User: The target is the NusB/RsmB/TIM44 domain-containing protein from Verrucomicrobiota.

Target sequence: MAQSSARRAALATMRAWRTEKRFAHLVIFKLLAKTKLSASDRAFALELFYGVLRNSTLLDFWIGRLRTAPVDIDLRDILRLGLYQLFILGTSEHAAVYETVELAQKRHRALINGILRAGLRRKDELRAMSCALKEARSPSTFEHLIRNFWSHAGNRISEPKPRKHCARGTTSHRLCMPGSTD

Starting binder sequence: SEDMEKLEKDIRKLVSMIRNKESYNDKLEQLFKAKSGLAGIADKYGETEEVKRIASNLMKLFYYIKANR

Predicted structure:
């Protein structure tokens, strides 16, 4: 059955990138090239993947506040996607919860649903505990980017790594996802 | 190579579409065409530093298009 294929594509990319130890951009370019998603849905998958990647420390902070017991890494990825949509993107709460829970294996759906709904109940509290996110990216250099598109300036575009946005957030890490530490 | 020439042509078309302020969805389609082409080049020839650099620049273009929707 067709479901939010963009969410599934983002999840698959997070998992592939963790295991393949490849350049993140090429992992998702390859995965999306094989899908039949619309351009709009592919853009949403990119949004989700990089949004989670850039905010992994903050997302993990919120997960830790919502559940003290350890969460398996595969389930944590799903919770990261869910909380990113609910707390950062502000998508429709019912659609985001439903579509995200559907990503989990059936035996885990009740747990994921419970955690995400607890997140919704505590959204204002949890966001108040953390600093406001800074929007560090500005598209102010289009003509510079095009002029230098083929040049060798900068060997690798560093994605801004998720950083602590609040004193209560976890401050460690260059990158939150395994395989992105080049 | 022919693959790189096609990629360059696809990217030049995308730049023209951005300058001409074509529709958001049309620009995204062209962007993803270029990204797919680069993924194919990476599969065939490997993840050279040039390929990684182009990939990063294509992501910068994605964010520009998104911010100027």
């Amino acid at each position: 059955m067709a479901q939010s294929s963009a969410r599934r594509a983002a999840l698959a990319t997070m998992r592939a990138w963790r295991t393949e130890k490849r350049f993140a951009h090429l992992v998702i370019f390859k995965l999306l090239a094989k899908t039949k998603l619309s351009a709009s849905d592919r853009a949403f998958a990119l949004e989700l993947f990089y949004g989670v990647l850039r905010n992994s420390t903050l997302l993990d902070f919120w997960i830790g506040r919502l559940r003290t017991a350890p969460v398996d890494i595969d389930l944590r990825d799903i919770l990261r996607l869910g909380l990113y949509q609910l707390f950062i993107l502000g998508t429709s709460e019912h659609a985001a919860v439903y579509e995200t829970v559907e990503l989990a294996q059936k035996r885990h759906r009740a747990l994921i649903n419970g955690i995400l709904r607890a997140g919704l109940r505590r959204k204002d509290e949890l966001r108040a505990m953390s600093c406001a996110l800074k929007e560090a990216r500005s598209p102010s250099t289009f003509e510079h980017l095009i002029r230098n598109f083929w040049s060798h300036a900068g060997n690798r575009i560093s994605e801004p790594k998720p950083r602590k946005h609040c004193a209560r957030g976890t401050t460690s890490h260059r990158l939150c996802m395994p395989g992105s530490t080049d | 190579s022919e693959d790189m020439e096609k990629l360059e042509k696809d990217i030049r078309k995308l730049v023209s579409m951005i300058r001409n302020k074509e529709s958001y969805n049309d620009k995204l389609e062209q962007l993803f065409k270029a990204k797919s082409g680069l993924a194919g080049i990476a599969d065939k020839y490997g993840e050279t530093e040039e390929v990684k650099r182009i990939a990063s620049n294509l992501m910068k273009l994605f964010y520009y298009i998104k911010a100027n929707r």

Reply: All structures and outcomes here are computed rather than measured, with binding judged by scoring predicted interfaces.

User: What does N25E do to the starting binder?

Reply: It comes out behind in the prediction. N25, in the binder's second helix, only grazes target A39 and S40. With the longer, negatively charged glutamate, the complex cannot be modelled reliably, so the contacts offer no explanation. The starting design remains the running best.

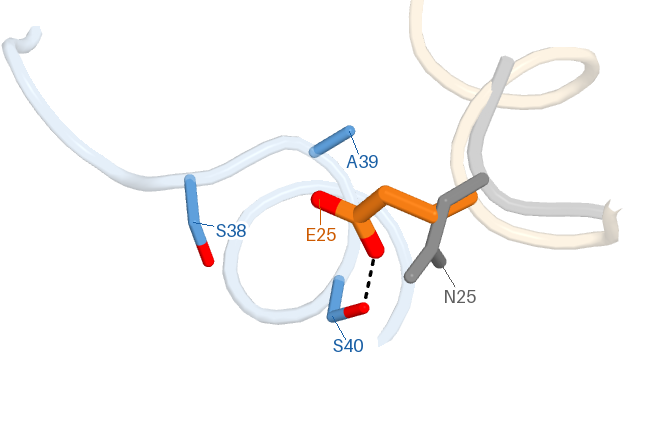
N25E near target S38, A39 and S40, with the old side chain gray, the new one orange and target residues blue. In every panel, a dashed line is a polar contact in that particular model; only those that persist from model to model count as bonds in the text.

User: What about V15T, in the first helix?

Reply: Predicted affinity is higher, and V15T is carried forward. Threonine is about the size of valine, with a hydroxyl in place of a methyl, and it rests against the same target residues, F142 and I146. Elsewhere, binder L28 loses contact with target A43. Neither observation explains the gain.

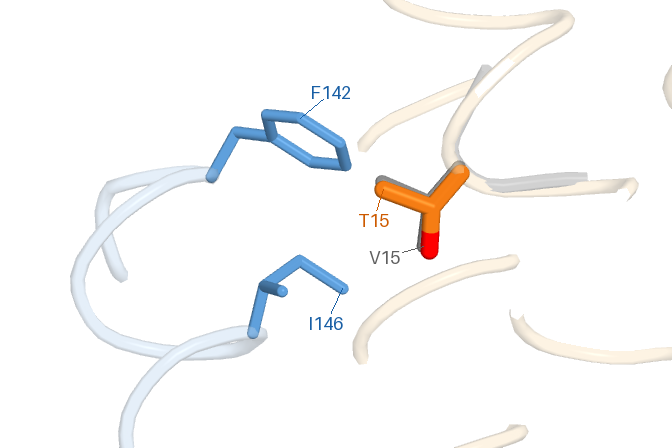
V15T with target F142 and I146.

User: How does N25E/N57R fare on that design?

Reply: The pair is superior by the score and joins the running best. Binder E25 now hydrogen-bonds to target S40. In the third helix, N57 lay against target L145 and F149 and hydrogen-bonded to the F149 backbone, whereas R57 finds no lasting partner. The binder repositions, and its E8 and I11 give up their contacts in the target's F149 and W150 patch. N25E alone was behind, but in a design without V15T, so neither replacement can take the credit by itself.

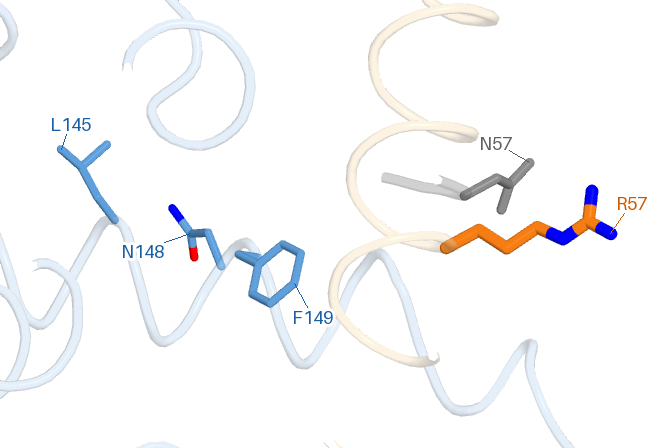
N57R with target L145, N148 and F149.

User: What happens if that glutamate becomes lysine, E25K?

Reply: This is inferior by the score, so E25 stays. Lysine reverses the charge, loses the hydrogen bond to target S40 and holds no other contact. The binder also settles differently: its E29 leaves target A39, and its F32 moves from target A39 and A43 toward F29, L32 and A33. The bond to S40 may help hold this end of the helix in place, at least in the present design.

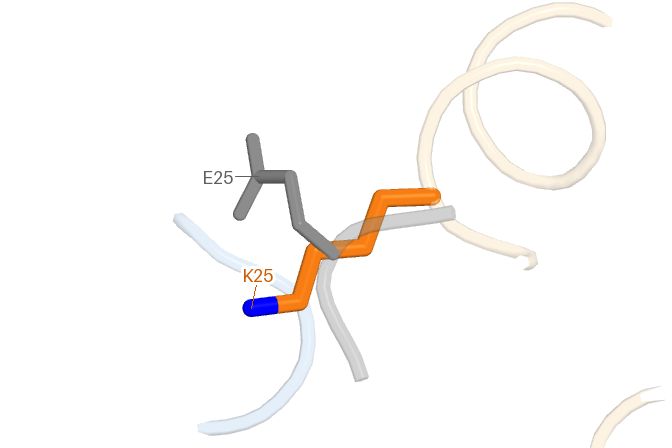
E25K, with the old binder laid onto the new pose and no target residue close enough to draw.

User: And L61Y, in the third helix?

Reply: Predicted affinity is about the same, and L61 is retained. In the starting design this leucine sat against target F142, L145, I146 and F149, but in the running best it has no persistent contact. Tyrosine makes none either, which probably explains why the larger ring matters so little.

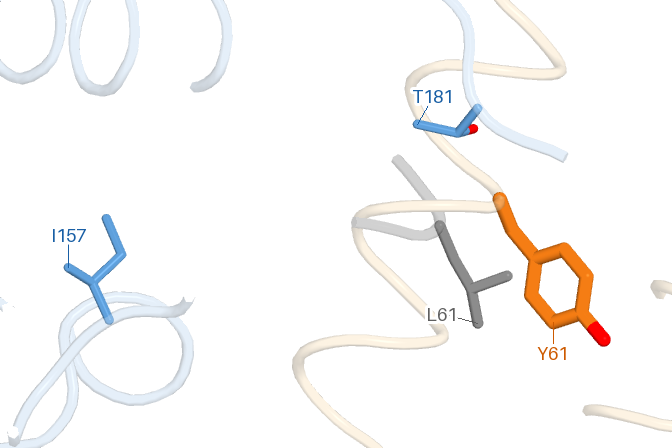
L61Y with target I157 and T181.

User: What comes of A39Q/R53Y?

Reply: It falls far behind in the prediction and is dropped. Binder A39, in the second helix, fits against target F29 and K30, while binder R53, in the third, has no stable partner. The variant yields no trustworthy binding geometry. Glutamine might crowd a spot suited to alanine, but the effects of the two replacements cannot be separated.

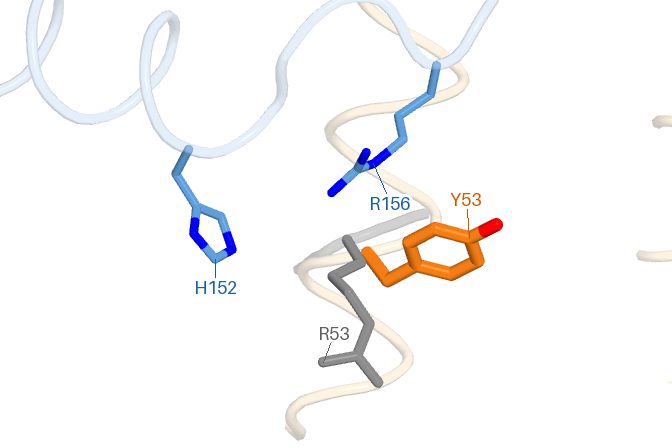
R53Y with target H152 and R156, the variant laid onto the earlier design's pose.

User: How does the binder respond to E47A?

Reply: Predicted affinity is much lower, so the glutamate stays. Binder E47 lies in the loop between the second and third helices. It forms a salt bridge with target R22, hydrogen-bonds to the F23 backbone and leans against R22 and L26. Alanine has neither the charge nor the reach for those polar bonds, and the variant's placement is uncertain. This suggests that the loop glutamate is an anchor.

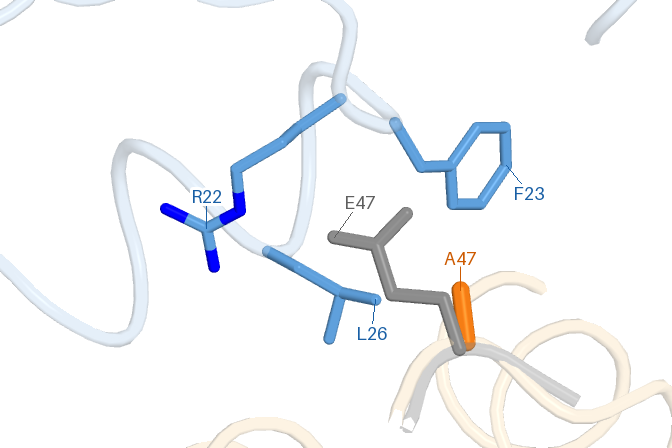
E47A with target R22, F23 and L26, the variant laid onto the earlier design's pose.

User: What about R69K, at the binder's C-terminus?

Reply: The two designs are roughly level by the score, and R69 remains. The replacement preserves the positive charge, and neither side chain engages the target consistently, so there seems to be little to gain or lose.

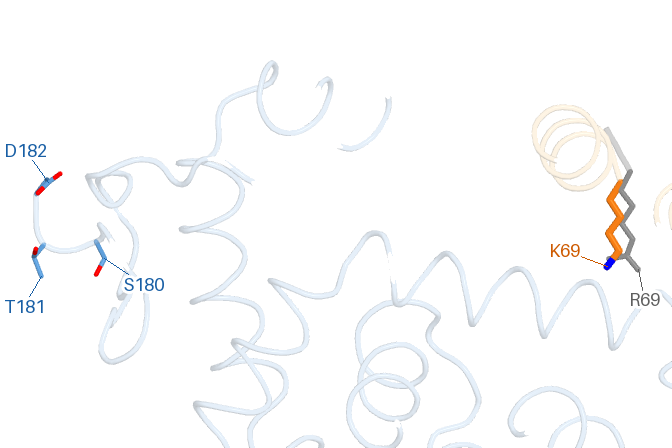
R69K with target S180, T181 and D182.

User: What does L28Y do in the second helix?

Reply: It is far inferior by the score and is not kept. Binder L28 makes a nonpolar contact with target A39. With tyrosine, the prediction cannot settle on a dependable complex. The bulky, rigid ring may fit poorly where the helix approaches the target, though no modelled contact establishes that.

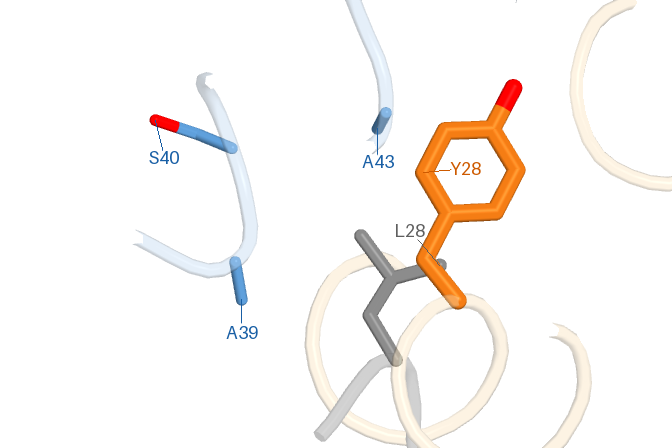
L28Y with target A39, S40 and A43.

User: And F32R, one turn along?

Reply: Predicted affinity drops sharply, and F32 stays. The binder's phenyl ring lies across target A39, R42, A43 and L46, a largely nonpolar surface that includes the hydrocarbon part of an arginine. The variant cannot be placed with confidence. A plausible reason is that it removes the ring and brings a positive charge close to target R42.

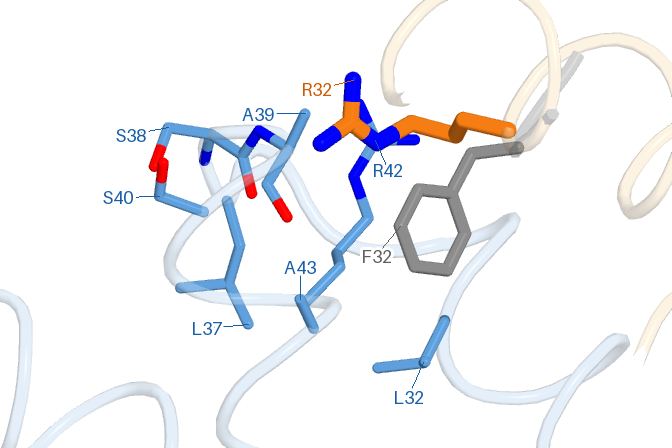
F32R with target L32, L37, S38, A39, S40, R42 and A43, the variant laid onto the earlier design's pose.

User: How does K35R compare with the running best?

Reply: It comes out far behind in the prediction, so it is set aside. Binder K35, in the second helix, lies against target F29. Arginine keeps that contact and also reaches L46, but the binder moves. Its M59 picks up target F142, while its F32 loses target A39 and its A55 and L58 both lose F29. The broad, charged end of arginine may disturb the packing around that ring, outweighing the new contacts.

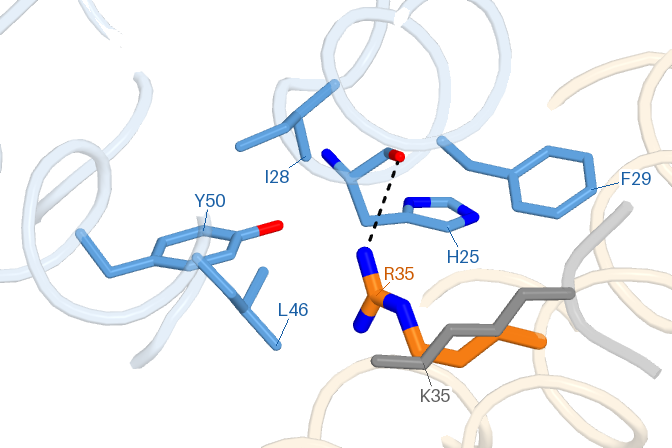
K35R with target H25, I28, F29, L46 and Y50.

User: What about the same exchange in the third helix, K60R?

Reply: Predicted affinity is essentially unchanged, and K60 is retained. The lysine has no regular contact in the running best, and arginine merely brushes target E159. The charges are complementary, but the encounter seems too marginal to matter.

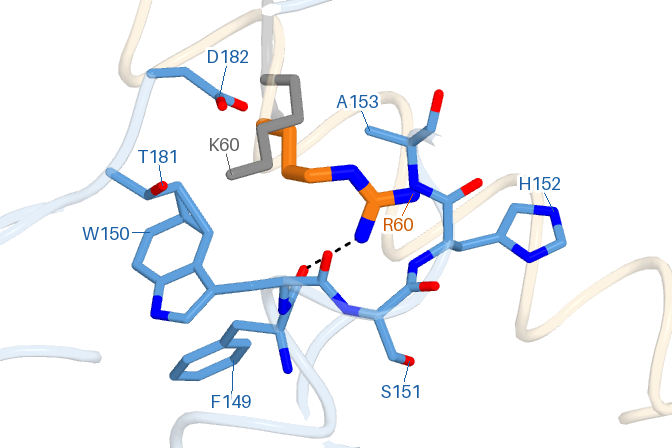
K60R with target F149, W150, S151, H152, A153, T181 and D182.

User: What is the outcome for K35M?

Reply: It comes out far ahead in the prediction and becomes part of the running best. Methionine lies against target F29, as lysine did, and binder D43 gains a salt bridge with target R22. Methionine is long and flexible like lysine but uncharged, so it can cover an aromatic ring without the cost of shielding a charge from water. Together with the arginine result, this suggests that the site prefers a nonpolar side chain. The new salt bridge may contribute too.

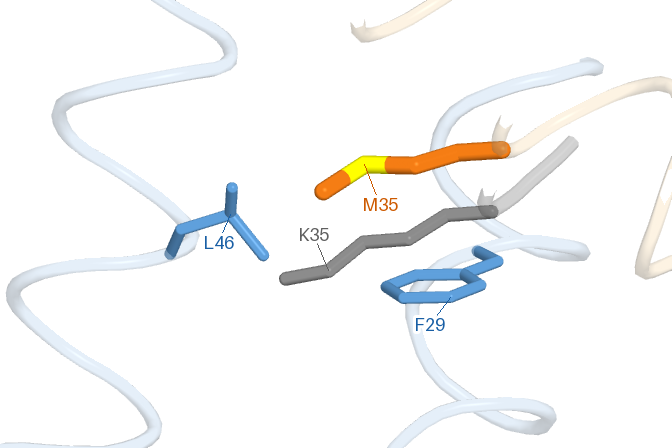
K35M with target F29 and L46.

User: How about K66V, late in the third helix?

Reply: It is about even by the score, and K66 stays. The lysine forms a salt bridge with the target's E47, which the short, nonpolar valine only skims. Losing the bridge has little effect, perhaps because charge pairs exposed to water often add little net stability.

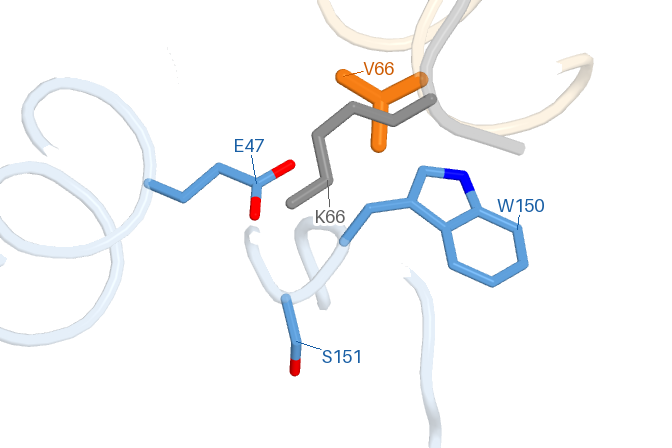
K66V with target E47, W150 and S151.

User: What does S56N change?

Reply: The prediction puts it level with the running best, which keeps S56. In the third helix, this serine lightly touches target F23, H25 and S158. Asparagine reaches farther and hydrogen-bonds to H25 and S158. These bonds may simply replace ones the same groups would make with water.

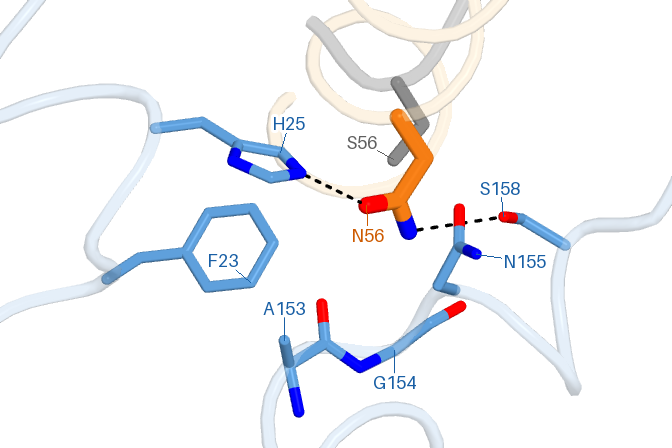
S56N with target F23, H25, A153, G154, N155 and S158.

User: How does L28K/Y63P fare?

Reply: Predicted affinity is far lower, and neither replacement is kept. Binder K28 preserves leucine's contact with target A39 and adds a hydrogen bond to S40. In the third helix, Y63 hydrogen-bonded to target R54, while proline has no lasting contact. Elsewhere, binder E29 loses its salt bridge with target R42, binder A39 leaves target F29, and binder A42 leaves target L26. Proline tends to disrupt helices and is a reasonable suspect, but this trial does not isolate it.

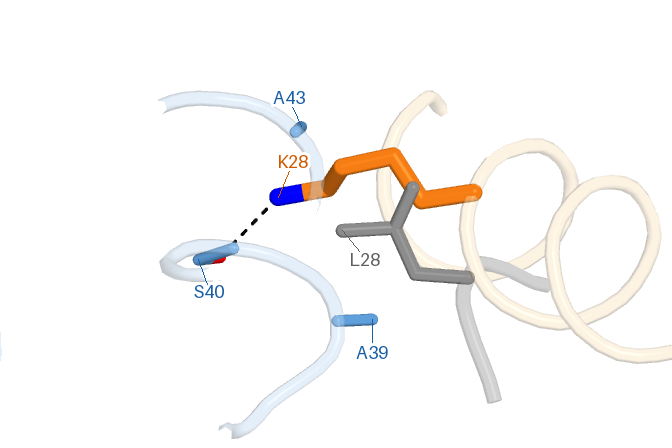
L28K with target A39, S40 and A43.

User: What happens with F32Y?

Reply: There is no real difference by the score, so F32 remains. Tyrosine still lies against target A39 and R42, loses the contact with L46, and hydrogen-bonds to the backbone of A39 and A43. These changes may offset each other. Since tyrosine is tolerated and arginine is not, the aromatic ring appears to be the important feature.

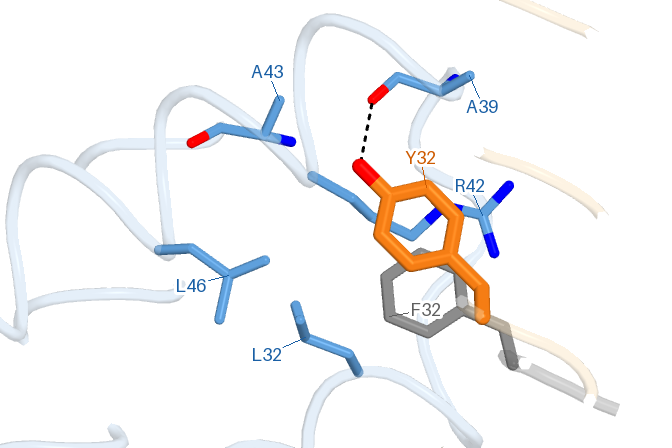
F32Y with target L32, A39, R42, A43 and L46.

User: And E29D, in the second helix?

Reply: Predicted affinity holds about steady, and E29 is retained. The glutamate rests against target A39 and forms a salt bridge with R42. Aspartate keeps the charge but is shorter, losing the bridge and only grazing A39. That bridge therefore seems dispensable here.

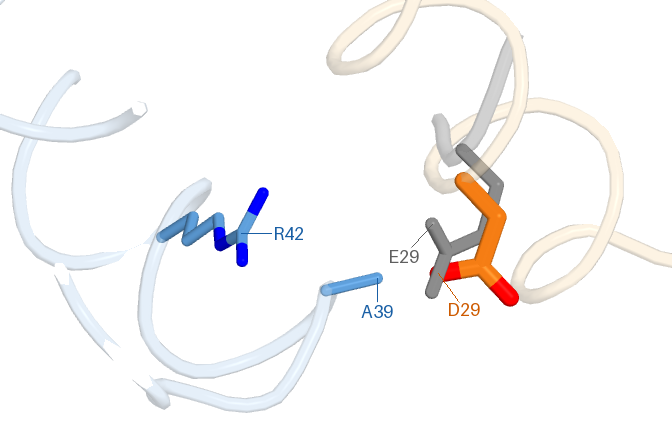
E29D with target A39 and R42.

User: Which design is best overall?

Reply: The one carrying V15T/N25E/K35M/N57R. It is far ahead of the starting design in the prediction, and its interface is modelled with confidence.

Final binder sequence: SEDMEKLEKDIRKLTSMIRNKESYEDKLEQLFKAMSGLAGIADKYGETEEVKRIASRLMKLFYYIKANR

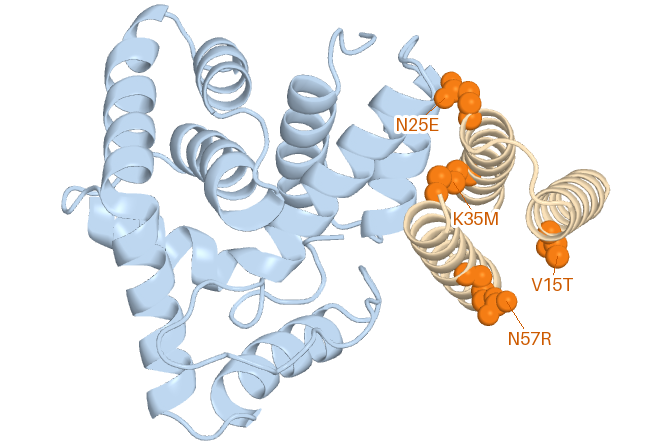
The whole final complex, with the target pale blue, the binder pale orange and the side chains that differ from the start as orange spheres.

User: What does this target want from a binder?

Reply: The predictions favor nonpolar coverage of target L26 and F29 by the binder's second and third helices. Binder M35, L38, A39, A55, L58 and M59 surround F29, while L38, A42, V51 and A55 meet L26. Most of these were never varied, so their roles rest on modelled contacts. The clearest gain is at binder position 35, where methionine is strongly preferred to lysine or arginine. Beside it, position 32 favors an aromatic ring, phenylalanine or tyrosine, against target A39 and R42, and position 28 favors leucine over tyrosine.

The favored polar anchor is binder E47, engaging target R22 and the F23 backbone, with binder D43 pairing with R22 and K30 nearby. Binder E25 at target S40 is preferred to lysine, though it was no advantage over asparagine in the starting design. The salt bridges from binder positions 29 and 66, extra hydrogen bonds at 56, and the replacements tried at 60, 61 and 69 make little predicted difference. Contacts with the target's F142 to W150 stretch are absent from the final interface.

The predictions argue against arginine at binder position 32 or 35, tyrosine at 28, lysine at 25 and alanine at 47. They also disfavor A39Q/R53Y and L28K/Y63P as pairs, without showing which member is responsible.